# Designing a minibinder against a strand edge of a 2OG-Fe(II) oxygenase

## The target surface

The binder covered an exposed β-strand edge and a neighboring stretch near the N-terminus of a 2OG-Fe(II) oxygenase from Gammaproteobacteria. Such an edge offers backbone hydrogen bonds to a partner strand, while the side chains around it offer surfaces for packing.

Target sequence: MTENPIAQLTPVYFADLANAEAVNSALFDAFEREKHGADVRRTHLFAGRYENTYLPAGRIPELAPVSALAQATACRILDRTRLRQGFWFNEMHPGQRTTVHDHAEGNELLSAVYYVYCPEESGRLILHDDEAQVVVKPRPGLLVLFAPDLPHEVEINASRQTRLSIAFNFGPADDPA

Starting binder, 76 residues: MPIIDMFEDKEEFRKALLEALEKGKAVVSYKDPNGKTQTLKIENPDPDKPIPFKFEARGVILFLSLKVVEELIKEL

Structure prediction before any mutation:
């Protein structure tokens, strides 16, 4: 199979996971199975519900195709053979939004988001650059990659269902995971 | 600029940019990385905004300043 193509619009990169429907279905079920485990950390509590869920890498083997796509794509963008990868799941609940922020901490080299389950009107990703603005409608199987210091926000989830996505950060391979 | 590389026919893209600049909107075709023909829609709906040009394709909207649009035209 040839390399998965990468599209680029200004400072933002895009890729799509092959066979995403089957992968995402399995991944959604696995996340629902594992998200209440004893060694799970949760953050970003809003209105009684957590938005971020951190699972050990081996807990969800169904993540492997997504993790591999994200790794390979980030390596190609950065022209590196190895990267340290961190990830967490993001649940965007009805009525939630994310104000403008970035991930410029430590020595991160690239940030990404992968969409697993996207209700209609569940909030677009908006990335801000000097002379440009990129607005991304979430769709299942889409991977979006961008510089960690690129300011971004997420519009309100106007749907009645929770959107599920996976965030990634990439750093130098010799950093602790 | 990476958006320029999306177009096999760069002159068609240049004409679309000029049309959008002059008439407020244009449409142009390109091939995505999978070889599928896609449509890029270009509009200038709010010319008083700092980034008034709207480029839309494949569920992604790119807003660009006049400065960047002029730079694109010069490169093409």

All structures and binding effects described here were computed, and none was measured.

In the starting model, the binder's fourth strand ran antiparallel to the target edge. Binder G59, I61, F63 and S65 made backbone hydrogen bonds with target K137, V135, Q133 and E131, respectively. Binder V60 lay against target L9 and F14, and binder R58 formed a salt bridge with target D16 while sitting near the like-charged target R139.

Mutations always refer to the binder. Each mutant was compared with its parent, the best design up to that point.

## The first helix and the paired strand

P2->T/M6->F had an essentially neutral predicted effect, and the parent was kept. In the first helix, proline had rested on target Q8, whereas threonine only grazed target T10 and V12 in a shifted pose. Neither methionine nor phenylalanine at position 6 held a steady contact.

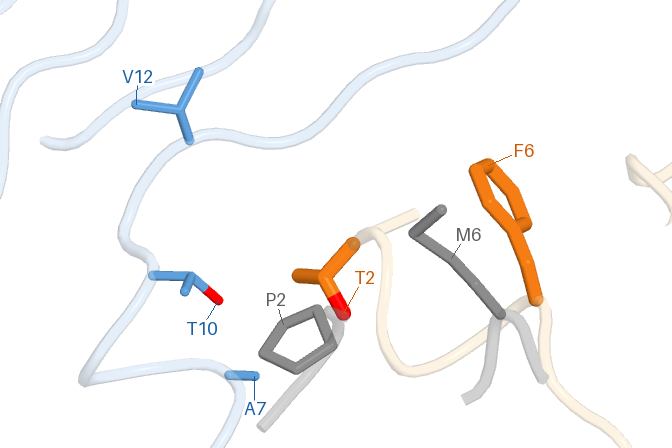
Close-up of P2->T/M6->F near target A7, T10 and V12, with the old binder laid onto the new pose, old side chains gray, new ones orange and target residues blue. Throughout, dashed lines are the polar contacts of just the one model drawn; the discussion ignores those that don't recur across predictions.

For P2->L/I51->Y/I61->V, the predicted effect was negative. Leucine reached target A7 and Y13 as well as Q8. Tyrosine in the third strand hydrogen-bonded to the backbone of target D130 but gave up isoleucine's packing on Q133, and valine kept the backbone bond to target V135. The pose moved, and the added contacts did not explain the loss.

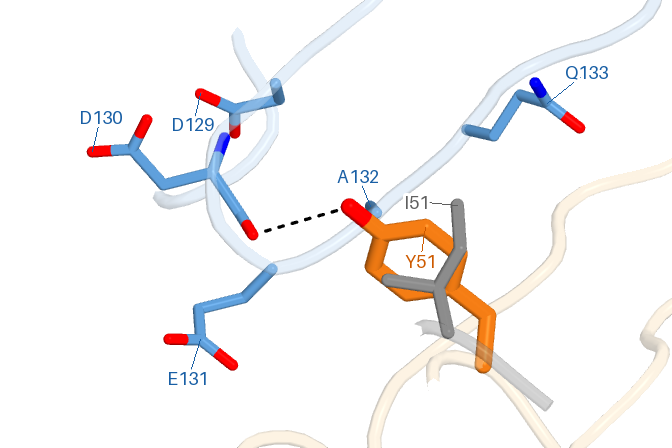
Close-up of I51->Y with target D130, E131, A132 and Q133.

The predicted effect of P33->A/K54->I/I61->T was positive, making this mutant the new parent. Loop residue 33 left target P5 and only brushed E3, position 54 made no steady contact before or after, and T61 preserved the bond to target V135. In the adjusted pose, binder M6 and Y30 settled on target P5, and binder L62 on target I6. This extra nonpolar packing may have helped, though no single mutation could be credited.

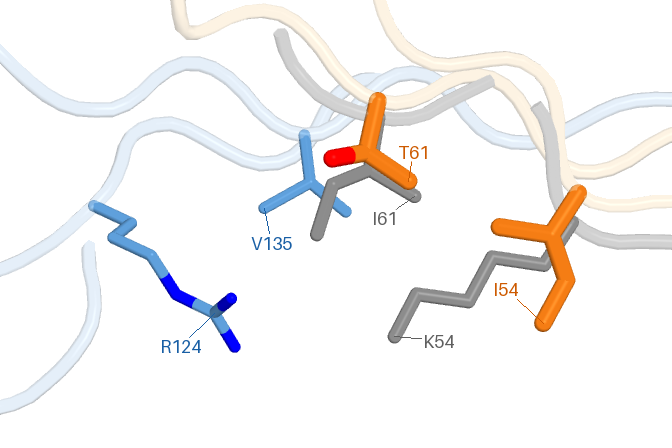
Close-up of I61->T and K54->I with target R124 and V135.

P2->G/V60->F/L64->Y gave a negative predicted effect. Position 2 still barely reached target Q8, and Y64 added target T10 to its contact with A132. Valine 60 had fitted against target I6, F14 and V136, but phenylalanine lay against L9 instead. The pose shifted and the packing just gained on target P5 and I6 disappeared, suggesting that the aromatic ring was too bulky for valine's place.

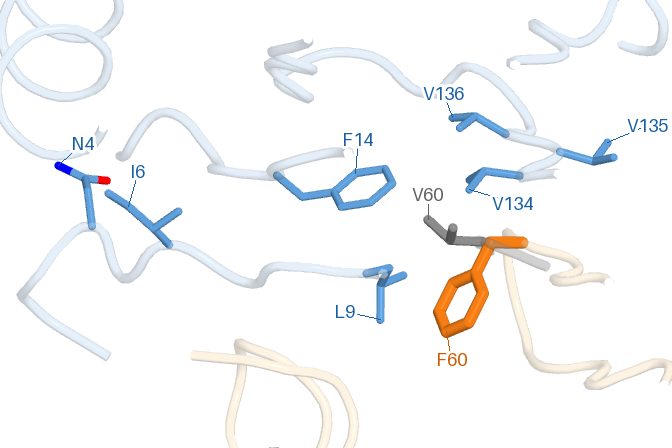
Close-up of V60->F among target I6, L9, F14 and V136.

With M6->K/T61->Y, the predicted effect was negative. Methionine had covered target P5 and Q8, while lysine found no steady partner. Tyrosine retained the backbone bond to target V135 and added nothing. Trading a nonpolar contact for a charged side chain that favors water was one plausible cost.

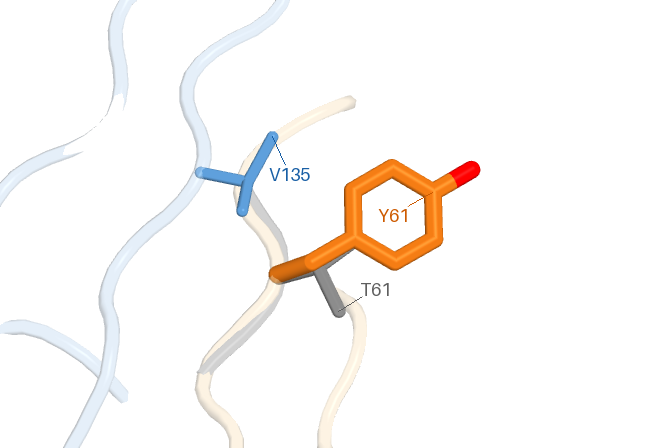
Close-up of T61->Y beside target V135.

T61->E/V69->I was about neutral in its predicted effect and was not carried forward. Glutamate kept the strand bond and added a salt bridge to target R124, while position 69, in the third helix, stayed out of contact. However, binder L64 lost its packing on target A132, and binder S65 lost its hydrogen bonds to target E131. The gain and the losses may have canceled.

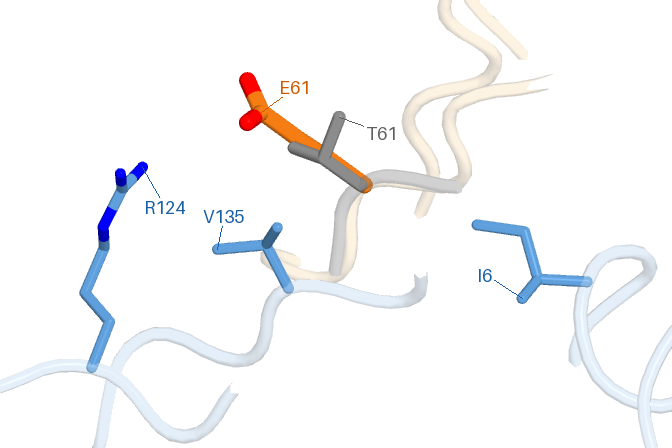
Close-up of T61->E with target I6, R124 and V135.

Y30->F/G59->I/F63->E had a strongly negative predicted effect. No reliable pose emerged, so only the old contacts could be read. Y30 had touched target P5, G59 had paired with target K137, and F63 had paired with target Q133 while covering Q133 and V135. Isoleucine may have crowded the glycine's position, and glutamate would be a poor cover for a valine, but these possibilities were not separated.

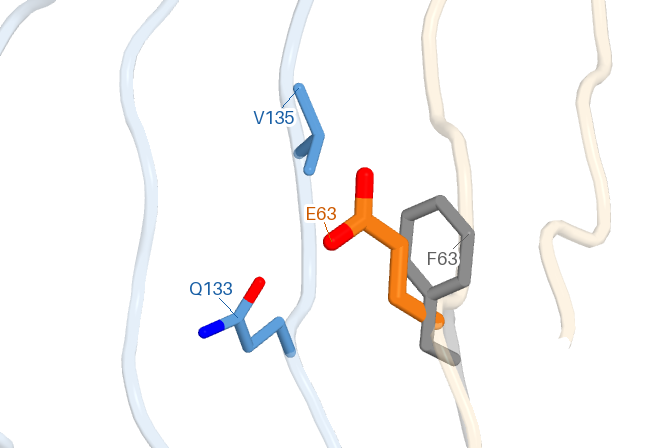
Close-up of F63->E with target Q133 and V135.

## The binder's body and the target's N-terminal stretch

N44->Y/F53->L produced a positive predicted effect, and both mutations were carried forward. Neither loop position 44 nor position 53 in the third strand touched the target steadily, before or after. The contacts offered no explanation, although a change in the binder's own packing was possible.

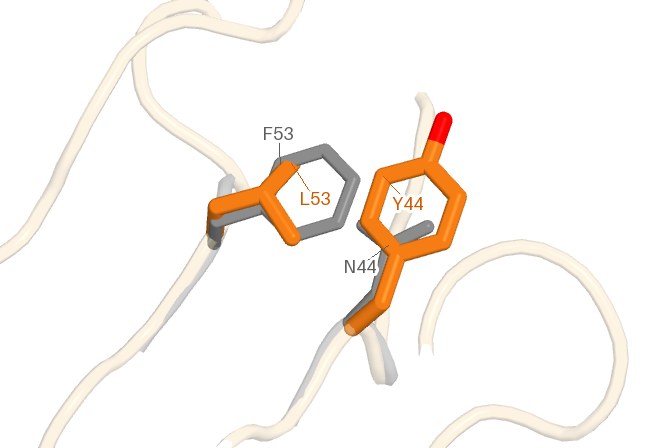
Close-up of N44->Y/F53->L, with no target residue near enough to be drawn.

For I4->M/T61->N, the predicted effect was strongly negative. Isoleucine in the first helix had packed against target L9, and methionine let that contact go. Asparagine still bonded to target V135 through its backbone. Both the lost hydrophobic contact and asparagine's weak preference for β-strands could have contributed.

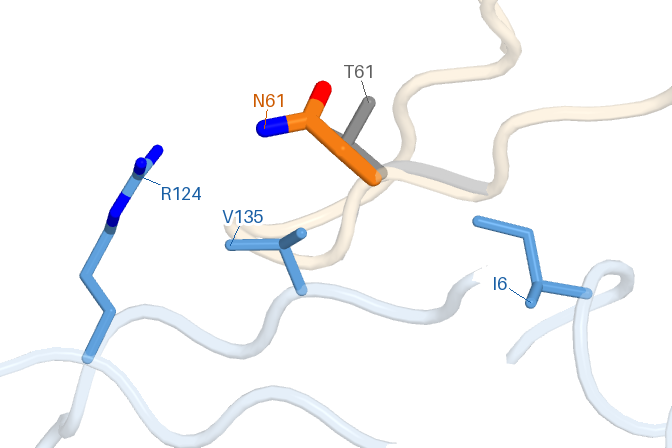
Close-up of T61->N with target I6, R124 and V135.

The predicted effect of M1->I/L40->I was negative. Position 1 had no steady contact in either form. In the second strand, leucine 40 had reached target P5, but its isomer did not. The pose changed, and binder M6 came away from target E3, N4 and P5. Side-chain shape may therefore have mattered even where hydrophobicity was preserved.

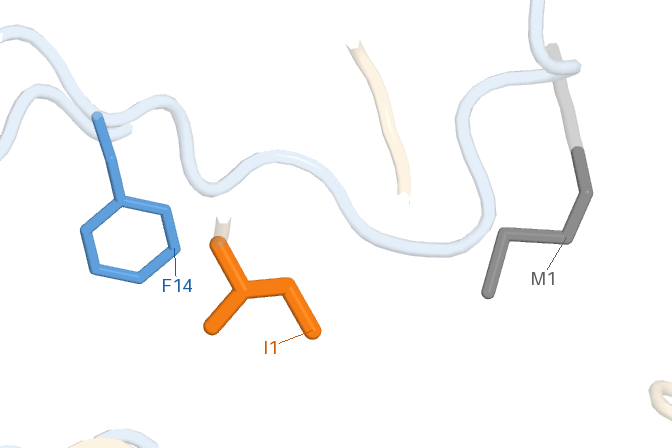
Close-up of M1->I near target F14, with the old binder laid onto the new pose.

F7->M/V60->A had a large negative predicted effect. Phenylalanine had rested on target P5, which methionine only skimmed. Alanine retained valine's contact with target F14 but fell short of I6 and V136. Both mutations thinned the nonpolar packing, and alongside the earlier phenylalanine mutant, this suggested that position 60 needed an intermediate size.

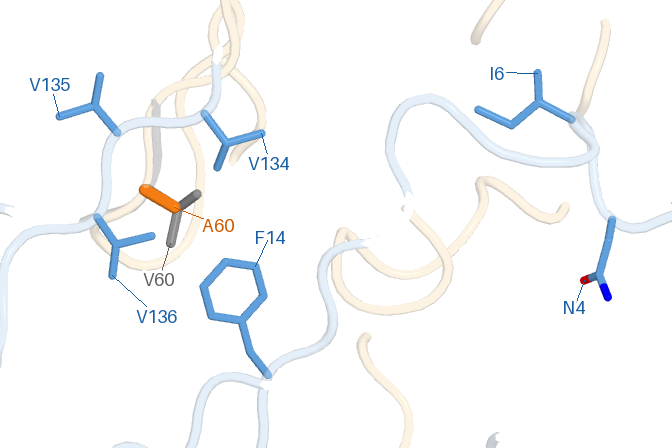
Close-up of V60->A with target I6, F14 and V136.

M6->E/Y30->S was negative in its predicted effect. Methionine had lain along target E3, N4, P5 and Q8, whereas glutamate hardly reached A7. Serine lost tyrosine's contact with target P5. As the pose shifted, binder F7 and L40 also left that proline and binder F55 left target L9, although binder V60 picked up L9. The polar replacements seemed to loosen a whole cluster of contacts.

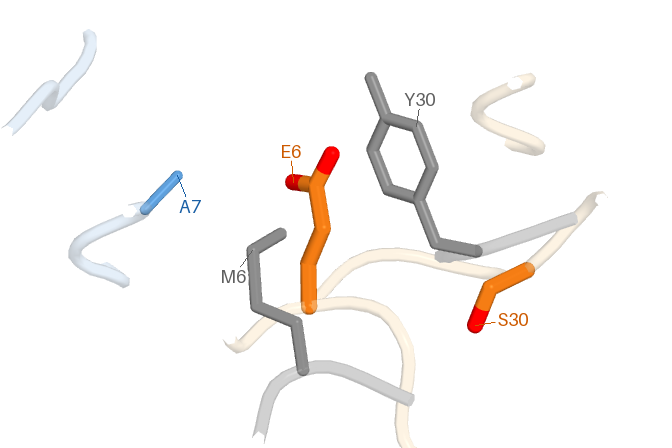
Close-up of M6->E/Y30->S near target A7, with the old binder laid onto the new pose.

With L40->Y/T61->M came a strongly negative predicted effect. Tyrosine lost leucine's contact with target P5, while methionine kept the backbone bond to target V135. The binder moved, bringing its P2 onto target T10 and P11 and drawing its M6 away from target E3, N4 and P5. Every residue tried at position 61 kept the same backbone bond, so that bond could not account for their different outcomes.

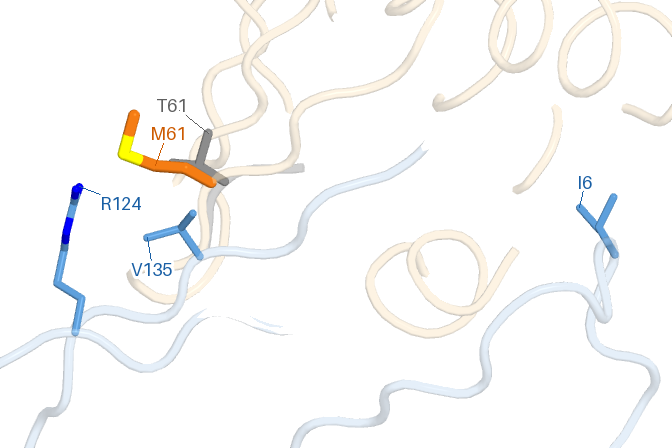
Close-up of T61->M with target I6, R124 and V135.

## The loops flanking the paired strand

The predicted effect of A33->M/F55->P/S65->Y was strongly negative. Methionine packed on target I6 and Q8, where alanine had merely brushed the target's first residues. Tyrosine spread over target D130, E131 and A132, keeping the backbone bond to E131 but losing serine's additional hydrogen bond. Proline removed the packing of F55 on target L9 and, lacking an amide hydrogen, may have distorted the third strand. The pose shifted here too.

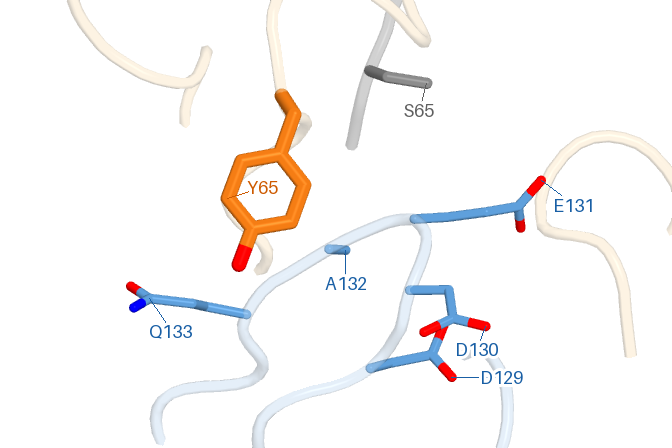
Close-up of S65->Y with target D130, E131, A132 and Q133.

A33->E/R58->Q gave a negative predicted effect. Glutamate barely reached target F14 and the similarly charged D16. In this parent, R58 no longer had its starting salt bridge, only a backbone hydrogen bond to target R139, which glutamine preserved. Neither mutation added firm packing, and binder M6 slid off target E3, N4 and P5 in the altered pose.

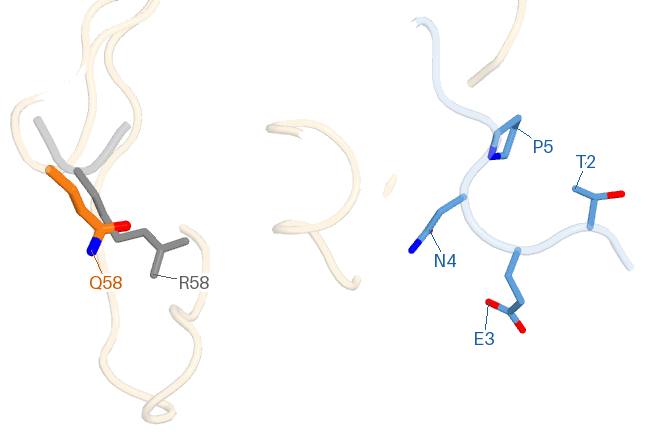
Close-up of R58->Q with target T2, E3, N4 and P5.

For E56->D/R58->M, the predicted effect was positive, and this mutant became the parent. Aspartate dropped glutamate's faint contact with target I6. Methionine exchanged the hydrogen bond to target R139 for packing on L9 and F14. The pose shifted, placing binder V60 on target L9 and binder A33 on target P5 and A7, while binder M6 left target E3, N4 and P5. Better coverage of the hydrophobic patch, which glutamine had not supplied, was a likely reason, although methionine was never tested alone.

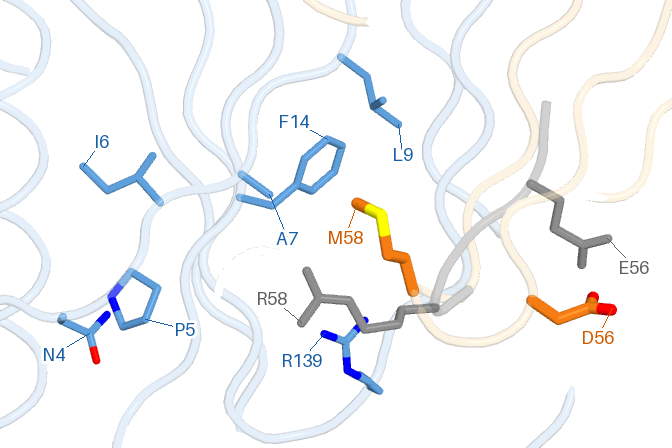
Close-up of R58->M and E56->D with target I6, L9, F14 and R139.

F55->D/V60->K had a strongly negative predicted effect. F55 had packed on target L9, and V60 on target L9, F14 and V136, but the mutant yielded no dependable pose. Burying charged groups against these nonpolar residues would probably cost their hydration with little in return.

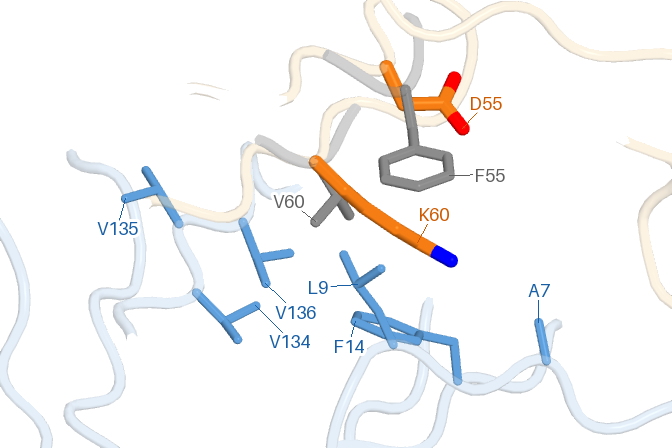
Close-up of V60->K and F55->D with target L9, F14 and V136.

## What this surface asks of a binder

The best design overall carried P33->A/N44->Y/F53->L/K54->I/E56->D/R58->M/I61->T. Its interface was modelled with confidence, and its predicted binding was far better than that of the starting design.

Final binder: MPIIDMFEDKEEFRKALLEALEKGKAVVSYKDANGKTQTLKIEYPDPDKPIPLIFDAMGVTLFLSLKVVEELIKEL

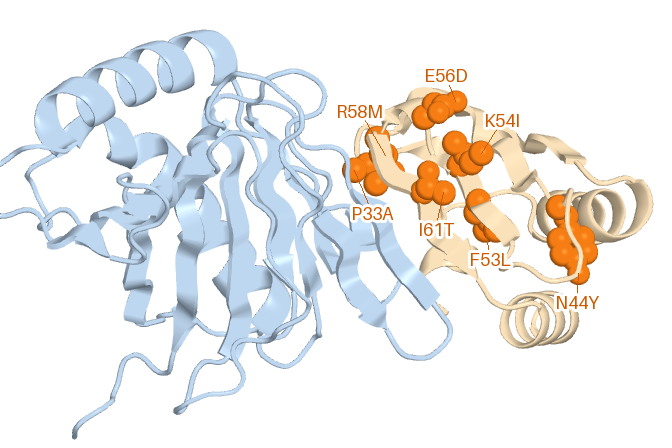
The whole final complex, with the target pale blue, the binder pale orange and side chains that differ from the start shown as orange spheres.

The predictions favored a strand paired with the target edge through binder G59, T61, F63 and S65. Threonine, a compact β-branched residue, held position 61 in the best design, and glutamate was tolerated there. Phenylalanine at 63 covered target V135, and serine at 65 gave an extra hydrogen bond to target E131. Binder L62 and L64 supplied aliphatic packing on target T10 and A132.

Beside the strand, the predictions favored nonpolar cover for target L9, F14 and V136: a medium-sized valine at binder position 60, a flexible methionine at 58, phenylalanine at 55 and methionine at 6. A small alanine at 33 fitted against target P5 and A7.

Because mutations came in groups, the warnings for individual positions remained inferences. The predictions disfavored charge at binder positions 6, 55, 60 and 63, proline at 55, a bulky residue at 59, and either enlarging or shrinking V60. They also argued against trading established nonpolar packing or strand pairing for new contacts at the rim.